# Side-chain replacements in a nanobody against a Streptomyces SH3 domain-containing protein

Target sequence: MVTFGIVSAMGAAATTAGAAAADRAGVWAVEGHSFTIRAAASTSSAKLTTIGDSRAKVACTHTPCVRNDNGGSYTCWHGGPSDNDWLKVVWGNRSGWVAAACVEGGRI

Starting nanobody sequence: QVQLAESGGGLVQAGGSLRLSCAASGRISDFYRMGWFRQAPGKERDFVAGIKIKNGNTYYADSVKGRFTITRDNYKNTLYLQMDSLKPEDTAVYYCKGQYLDSSGRYYLNVWGQGTLVTVSS

This is the structural model for those sequences.
């Protein structure tokens, strides 16, 4: 059963304590593609994980997601979009960054 | 929620030109970026061209550089794709995409249009 589980349950839960958890911003894979969560807003930083299932949702650290509009340049996939803006997401008990043009986003 | 609607697709002979339009139900100046993607039968949806709305910077897939041009008209709230020197390989359903912060200021949203078919005959 896939009913919109938050990826944090699989990578060690990092739920926002004390907040109303119903309205969080998050991201997920573009259908047919994957995205990588990285240690910093740069393709030269360490990969934390790669997610290819568009049903797997990753929460942003904040609502709205924190943006770095001037991070490292990226290309999402061969023949895919390029840009340099990044979003800060939760990964386990820490944070990570995803290339903003490479993900879908919304309420999770 | 902003909606996007593509138009301008059709049948065209190789070497020909076509201009696609993507009308937004709201102001395109509120988008972080907009772009065009395409999907041929049995293939994944591929990036074609994008524009970062604030600064006007454009990006193109290698397969369309020099042949396609993305532009926008803030007054008409419309994104365009001018397609020149069309090839049979450009045959696909073309989709408009936009990315923006929703009106509540809480959610980073992507919105897709319904697609418009372009067929390039040899």
């Amino acid at each position: 059963m896939v009913t919109f589980g938050i990826v944090s349950a699989m990578g060690a839960a990092a739920t926002t304590a004390g907040a109303a958890a119903a309205d969080r911003a998050g991201v997920w894979a573009v259908e047919g593609h994957s995205f990588t969560i990285r240690a910093a807003a740069s393709t030269s930083s360490a990969k934390l994980t790669t997610i290819g299932d568009s049903r797997a949702k990753v929460a942003c650290t904040h609502t709205p997601c924190v943006r770095n509009d001037n991070g490292g340049s990226y290309t999402c996939w061969h023949g895919g979009p390029s840009d340099n803006d990044w979003l800060k997401v939760v990964w386990g008990n820490r944070s990570g960054w995803v290339a903003a043009a490479c993900v879908e986003g919304g309420r999770i | 929620q902003v909606q996007l609607a593509e138009s301008g697709g059709g049948l065209v002979q190789a070497g020909g030109s076509l201009r696609l339009s993507c009308a937004a139900s709201g102001r395109i100046s509120d988008f972080y970026r907009m772009g065009w993607f395409r999907q041929a039968p049995g293939k994944e949806r591929d990036f074609v061209a994008g524009i970062k709305i604030k600064n006007g910077n454009t990006y193109y897939a290698d397969s369309v550089k020099g042949r396609f041009t993305i532009t926008r008209d803030n007054y008409k709230n419309t994104l365009y794709l001018q397609m020149d020197s069309l090839k049979p390989e450009d045959t696909a359903v073309y989709y408009c995409k936009g990315q923006y912060l929703d009106s509540s200021g809480r959610y980073y949203l992507n919105v897709w249009g319904q697609g418009t078919l372009v067929t390039v005959s040899s």

The site on the target, an SH3 domain-containing protein from Streptomyces, includes strand residues Ala25 to Val27, Leu87 and Glu104 to Arg107, and helical Ala100 and Ala101. Loops contribute Asp23, Arg24, Thr63, Arg67, Asp69 and the acidic stretch from Gly79 to Asp85. Numbering is sequential along each chain and follows no antibody scheme.

All structures and changes in binding described here are computed, not measured in the lab. Each trial makes one replacement in the template, the best design so far, and is compared with it.

## CDR3 and CDR1 against the target's strands and loops

Trial 1. What does Tyr107Ala do in the binder's CDR3?

Result: Predicted affinity falls. The tyrosine lies against target Arg24, Ala25, Gly106 and Arg107, whereas alanine keeps only Arg107. A methyl group probably covers too little of this surface. The starting design remains the template.

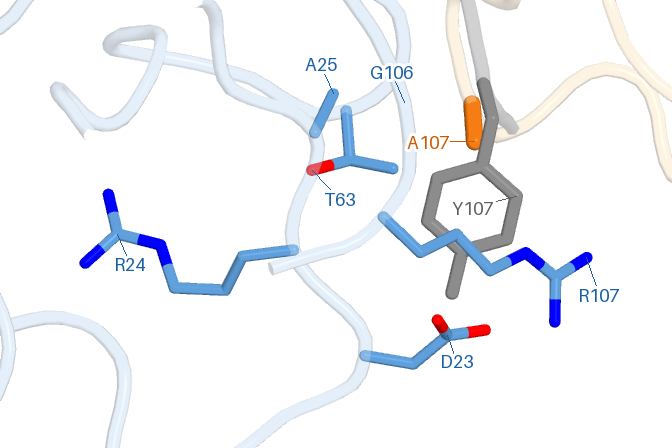
Tyr107Ala near target Arg24, Ala25, Gly106 and Arg107, with the old side chain in gray, the new one in orange and target residues in blue. Dashes in these pictures mark polar contacts in a single prediction; the text follows the consensus of the predictions, so the two can differ.

Trial 2. How does Arg33Lys, in CDR1, compare with the template?

Result: It is a poorer predicted binder and is dropped. The arginine forms salt bridges with target Asp83 and Asp85 and touches Ala101, though it sits near the like-charged Arg67. Lysine instead hydrogen-bonds to the target's Val103 backbone. The pose shifts, breaking backbone bonds from binder Gln99 to target Ala100 and binder Tyr108 to target Gly106, so the loss may reflect this wider rearrangement.

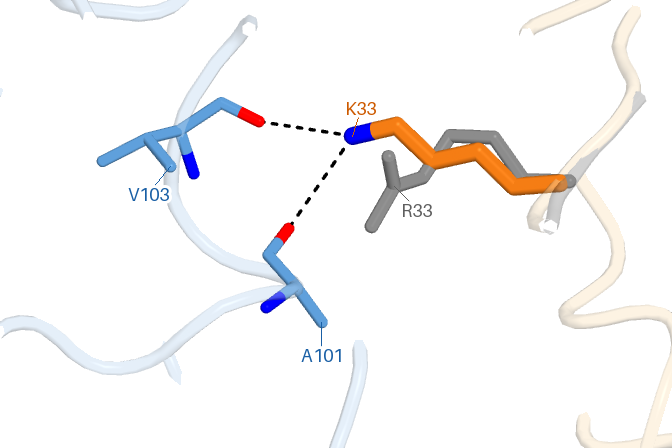
Arg33Lys near target Ala101 and Val103, with the old binder laid onto the new pose.

Trial 3. What follows from Tyr107Lys in CDR3?

Result: The predicted loss is large, and the template stays. The variant cannot be placed on the target with confidence, so its contacts are unknown. Plausibly, a flexible, positive side chain is a poor substitute for a ring lying against target Arg24 and Arg107.

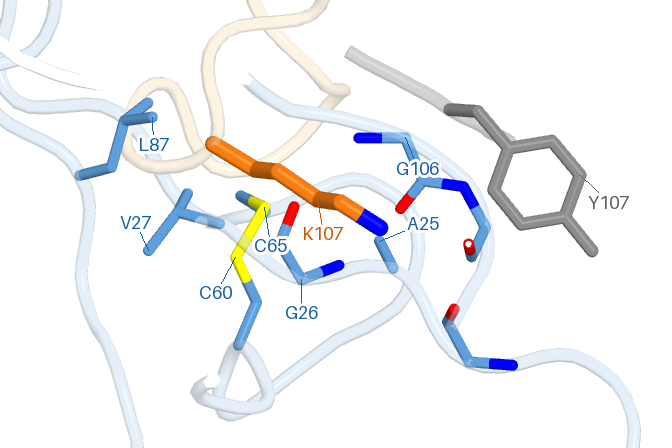
Tyr107Lys laid onto the earlier design's pose, near target Arg24, Ala25, Gly106 and Arg107.

Trial 4. What is the effect of Arg106Ser in CDR3?

Result: It is predicted to be harmless, with no clear gain, so the template is unchanged. The arginine hydrogen-bonds to the target's Asp23 backbone and rests on Thr63, while serine only grazes Ala25, Thr63 and Pro64. Elsewhere, binder Lys97 gains a salt bridge with target Glu104 as binder Asn110 loses its bond to Val103. The arginine's contacts appear dispensable here, or are offset.

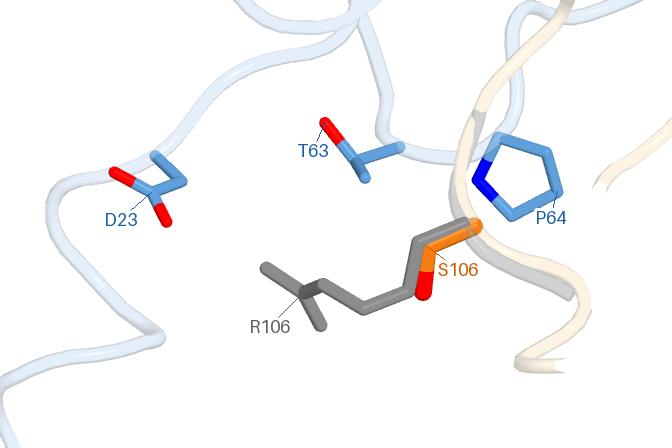
Arg106Ser near target Asp23, Thr63 and Pro64.

## Binder positions 106 to 108

Trial 5. How does Tyr108Trp in CDR3 fare?

Result: Predicted binding is stronger, and this design becomes the template. Tryptophan keeps the tyrosine's contact with target Arg67 but loses Leu87 and the backbone hydrogen bond with Gly106. Meanwhile, binder Tyr32 gains a hydrogen bond to target Asp69 and contact with Asp85. The tryptophan's own contacts do not explain the gain, which may come from how the larger ring seats its neighbours.

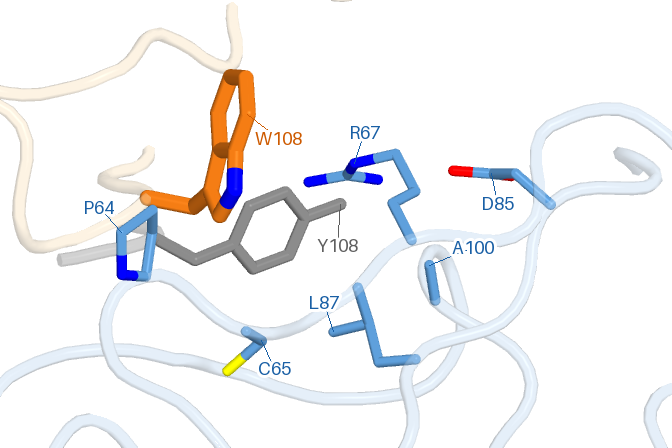
Tyr108Trp near target Cys65, Arg67 and Leu87.

Trial 6. What happens with Trp108Lys at the same position?

Result: Predicted affinity falls sharply, and tryptophan is kept. No reliable binding arrangement emerges. An aromatic ring can lie comfortably against target Arg67, whereas lysine would probably bring a repelling charge and less surface.

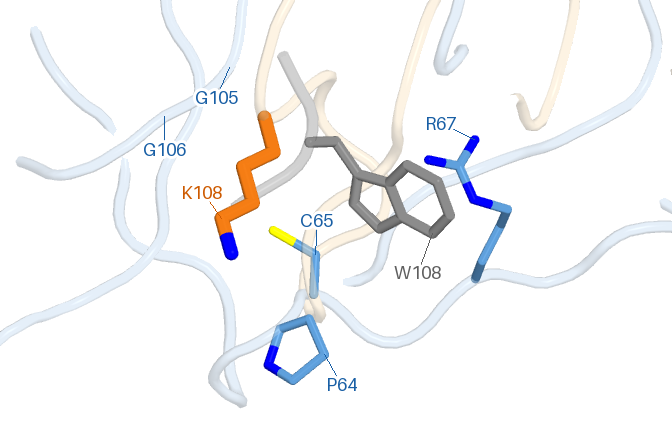
Trp108Lys laid onto the earlier design's pose, near target Pro64, Cys65 and Arg67.

Trial 7. What does Tyr107Lys do with Trp108 beside it?

Result: This is a much poorer predicted binder and is discarded. The tyrosine's contacts with target Ala25, Gly106 and Arg107 give way to an uncertain placement of the whole binder. Lysine fares badly on both templates, consistent with a preference for a broad, uncharged side chain.

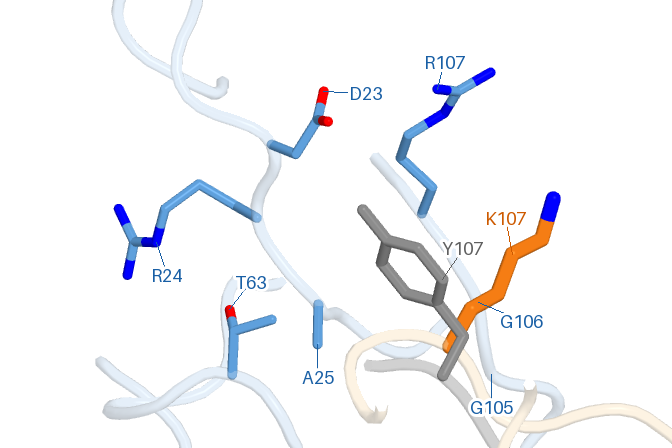
Tyr107Lys laid onto the Trp108 design's pose, near target Ala25, Gly106 and Arg107.

Trial 8. How does Arg106Leu compare?

Result: It brings a predicted loss, so arginine stays. Leucine keeps target Thr63 but cannot hydrogen-bond to the Asp23 backbone. Serine also gave up that bond, at no evident cost on the earlier template. The likelier cause is therefore indirect: binder Tyr32 loses its contacts with target Asp69 and Asp85.

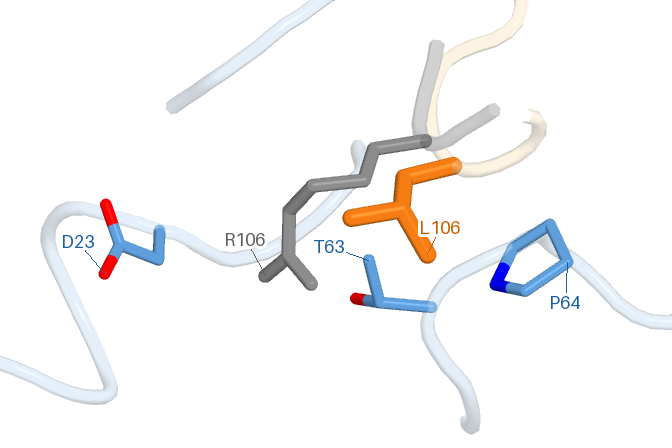
Arg106Leu near target Asp23, Thr63 and Pro64.

## Binder positions 33, 109 and 110

Trial 9. What does Arg33Tyr do in CDR1?

Result: Predicted affinity rises, and the replacement joins Trp108 in the template. Tyrosine gives up the salt bridges with target Asp83 and Asp85 and only brushes Asp83, but it also removes the positive charge near target Arg67. In CDR2, binder Lys52 gains a hydrogen bond to the target's Asp69 backbone, and Lys54 gains a salt bridge with that aspartate. These changes may together outweigh the lost ion pairs.

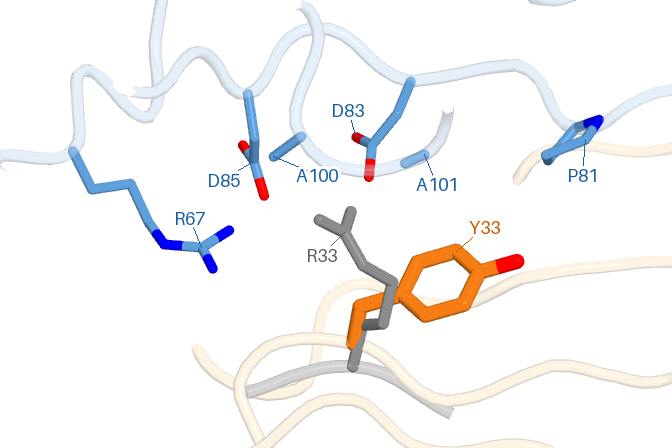
Arg33Tyr near target Arg67, Asp83, Asp85 and Ala101.

Trial 10. What comes of Leu109Gln in CDR3?

Result: The predicted gain is large, and Gln109 is carried forward. Leucine only skims target Gly105 and Gly106, and glutamine only Gly105, so direct contact explains little. However, neighbouring binder Trp108 now settles against target Leu87, Val103 and Glu104, while binder Leu101 leaves target Pro64. The polar side chain may favor a loop shape that seats the tryptophan better.

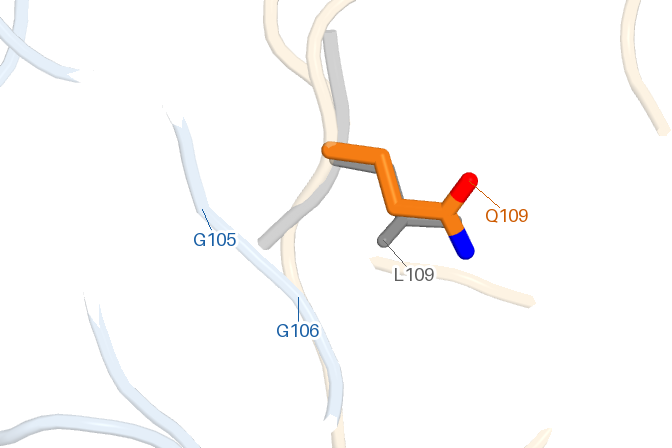
Leu109Gln near target Gly105 and Gly106.

Trial 11. How does Asn110Tyr, next along CDR3, fare?

Result: Predicted binding is far weaker, and the template stays. Asparagine hydrogen-bonds to target Glu104 and the Val103 backbone. Tyrosine lies against those residues and Gly105 without the bonds, and binder Gln99 loses its bond to the target's Ala100 backbone, which the template had regained. New salt bridges from binder Lys97 and Arg106 do not compensate, suggesting that precise polar pairing matters more here than bulk.

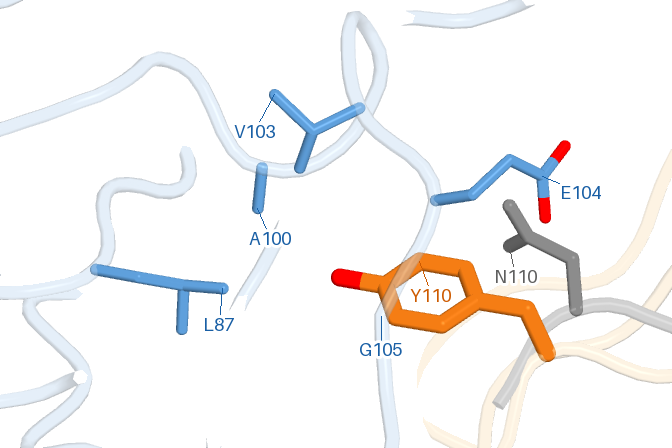
Asn110Tyr near target Val103, Glu104 and Gly105.

Trial 12. What is the effect of Tyr33Phe in CDR1?

Result: Predicted affinity is about the same, and tyrosine is retained. In this template, it hydrogen-bonds to the target's Ser82 backbone and rests against Asp83. Phenylalanine, lacking the hydroxyl, contacts target Ala101 instead, while binder Lys52 gains packing against Asp83. An uncharged ring seems sufficient.

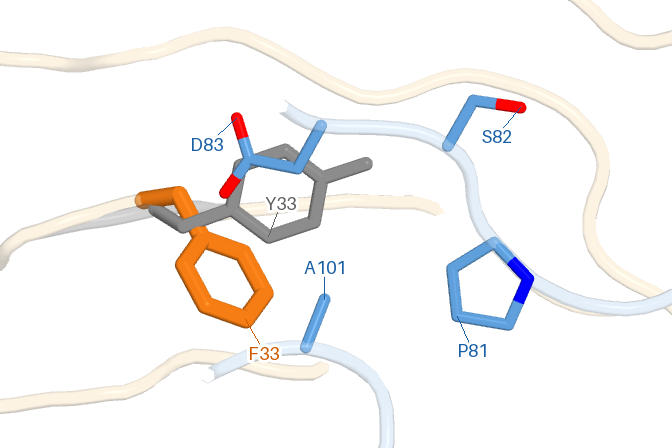
Tyr33Phe near target Ser82, Asp83 and Ala101.

Trial 13. What does Asn110Asp do?

Result: It is predicted to be very harmful and is not kept. Aspartate has nearly the shape of asparagine, but it cannot donate the same hydrogen bonds and is likely repelled by target Glu104. It makes only faint contact with Glu104 and Gly105. Binder Trp108 also loses target Val103 and Glu104, and binder Gln99 loses its bond to Ala100.

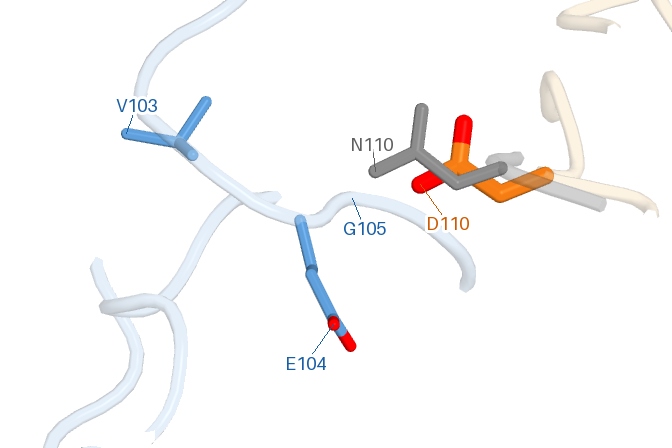
Asn110Asp near target Val103, Glu104 and Gly105.

Trial 14. How does Asn110Lys compare?

Result: There is a large predicted loss, so asparagine stays. Lysine keeps a hydrogen bond to the target's Val103 backbone but, despite its complementary charge, does not pair with Glu104. All three replacements at this position lose the Glu104 hydrogen bond and the link from binder Gln99 to target Ala100. A short, neutral amide apparently fits this spot in a way that charge alone cannot reproduce.

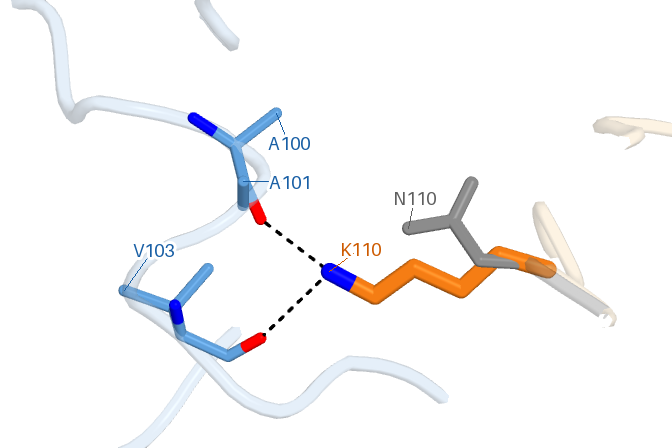
Asn110Lys near target Ala100, Ala101 and Val103, with the old binder laid onto the new pose.

## CDR2 beside the acidic loop

Trial 15. What follows from Tyr59Thr in CDR2?

Result: Predicted binding is weaker, and the replacement is dropped. Tyrosine lies along target Ser82 and Asp83 and hydrogen-bonds to Asn84. Threonine makes only slight contact with Ser82, probably because it is too short to span the gap. Binder Tyr107 also loses a hydrogen bond to the target's Asp23 backbone.

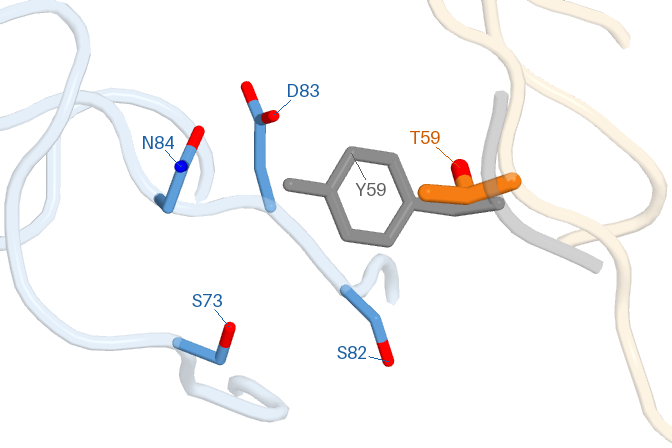
Tyr59Thr near target Ser82, Asp83 and Asn84.

Trial 16. What happens with Tyr59Glu?

Result: Predicted affinity drops steeply, leaving the template as it is. The modelled complex is too uncertain to show new contacts. Glutamate removes the ring, as threonine does, and would also put a negative charge near target Asp83, which may account for the larger loss.

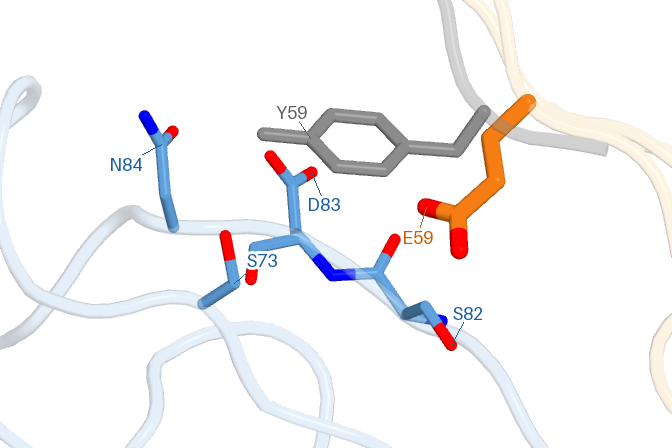
Tyr59Glu near target Ser82, Asp83 and Asn84.

## CDR1 beside target Arg67

Trial 17. How does Tyr32Gln fare in CDR1?

Result: It is a poorer predicted binder, and tyrosine stays. Glutamine preserves the contact with target Arg67 and adds a hydrogen bond to Asp85. Binder Trp108, however, leaves target Leu87, Val103 and Glu104 for Arg67 and the Cys65 backbone. The local gain seems to be outweighed by the change in CDR3.

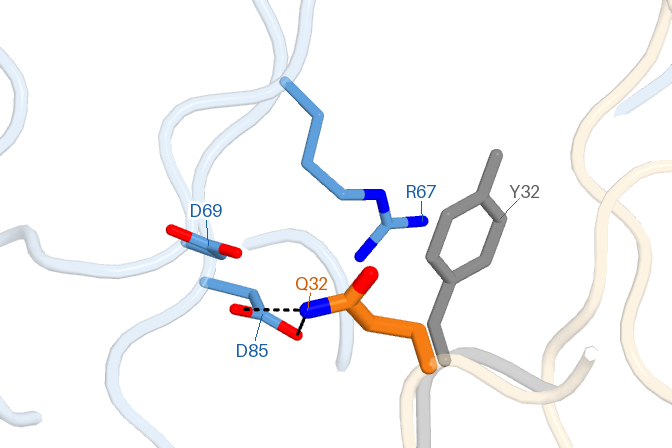
Tyr32Gln near target Arg67, Asp69 and Asp85.

Trial 18. What does Tyr32Leu do?

Result: The predicted loss is large, and the template is kept. Leucine still touches target Arg67, but binder Trp108 again loses Leu87, Val103 and Glu104. The tyrosine ring may thus help hold the tryptophan in place indirectly. Leucine also lacks glutamine's bond to Asp85, which could explain why it fares worse.

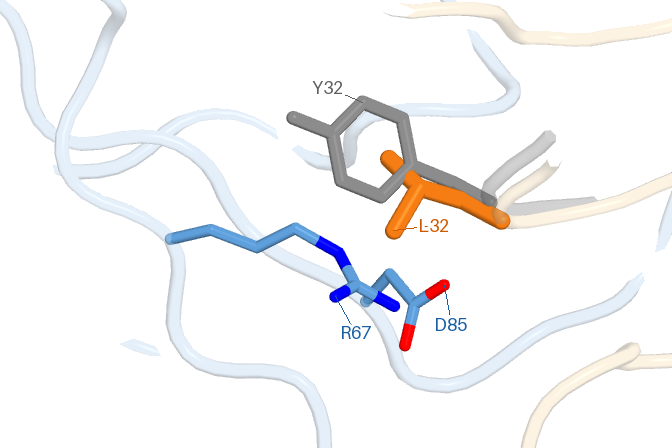
Tyr32Leu near target Arg67 and Asp85.

## The best design

The best design carries Arg33Tyr, Tyr108Trp and Leu109Gln. It is a far better predicted binder than the starting nanobody, and its interface is modelled with confidence.

Final sequence: QVQLAESGGGLVQAGGSLRLSCAASGRISDFYYMGWFRQAPGKERDFVAGIKIKNGNTYYADSVKGRFTITRDNYKNTLYLQMDSLKPEDTAVYYCKGQYLDSSGRYWQNVWGQGTLVTVSS

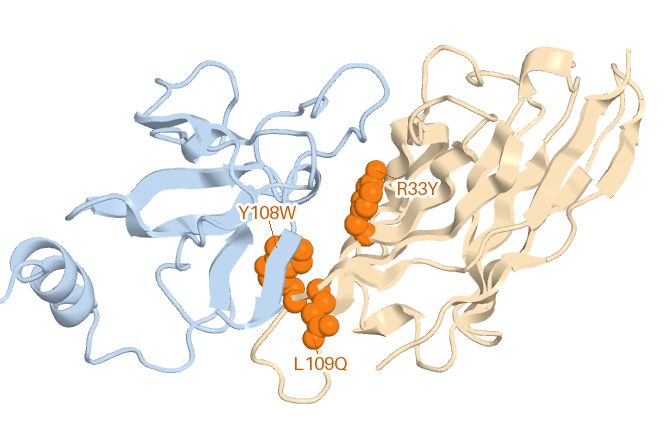
The whole final complex, with the target in pale blue, the binder in pale orange and side chains that differ from the start as orange spheres.

## What this target wants from a binder

The predictions favor aromatic side chains at the centre of CDR3. Binder Tyr107 covers target Arg24, Ala25, Thr63, Gly106 and Arg107. Binder Trp108 sits among target Val27, Cys65, Leu87 and Val103 to Gly105, and its backbone pairs with Gly106. Glutamine is favored over leucine at 109, apparently for its effect on the tryptophan, and 110 calls for asparagine to hydrogen-bond with target Val103 and Glu104.

In CDR1 and CDR2, the predictions favor tyrosine at 32 against target Arg67, tyrosine or phenylalanine at 33, and tyrosine at 59 along target Ser82 to Asn84. Binder Lys52 and Lys54 pair with the target's aspartates, and framework Phe37 and Phe47 rest against target Pro81, though none of these was varied.

The replacements to avoid, on these predictions, are lysine at 33, 107 or 108, glutamate at 59, smaller side chains at 32, 59 or 107, and tyrosine, aspartate or lysine at 110. Position 106 tolerates serine on the starting template, but leucine is disfavored on the Trp108 template. Throughout, a replacement is best judged by what happens to its neighbours as well as by its own contacts.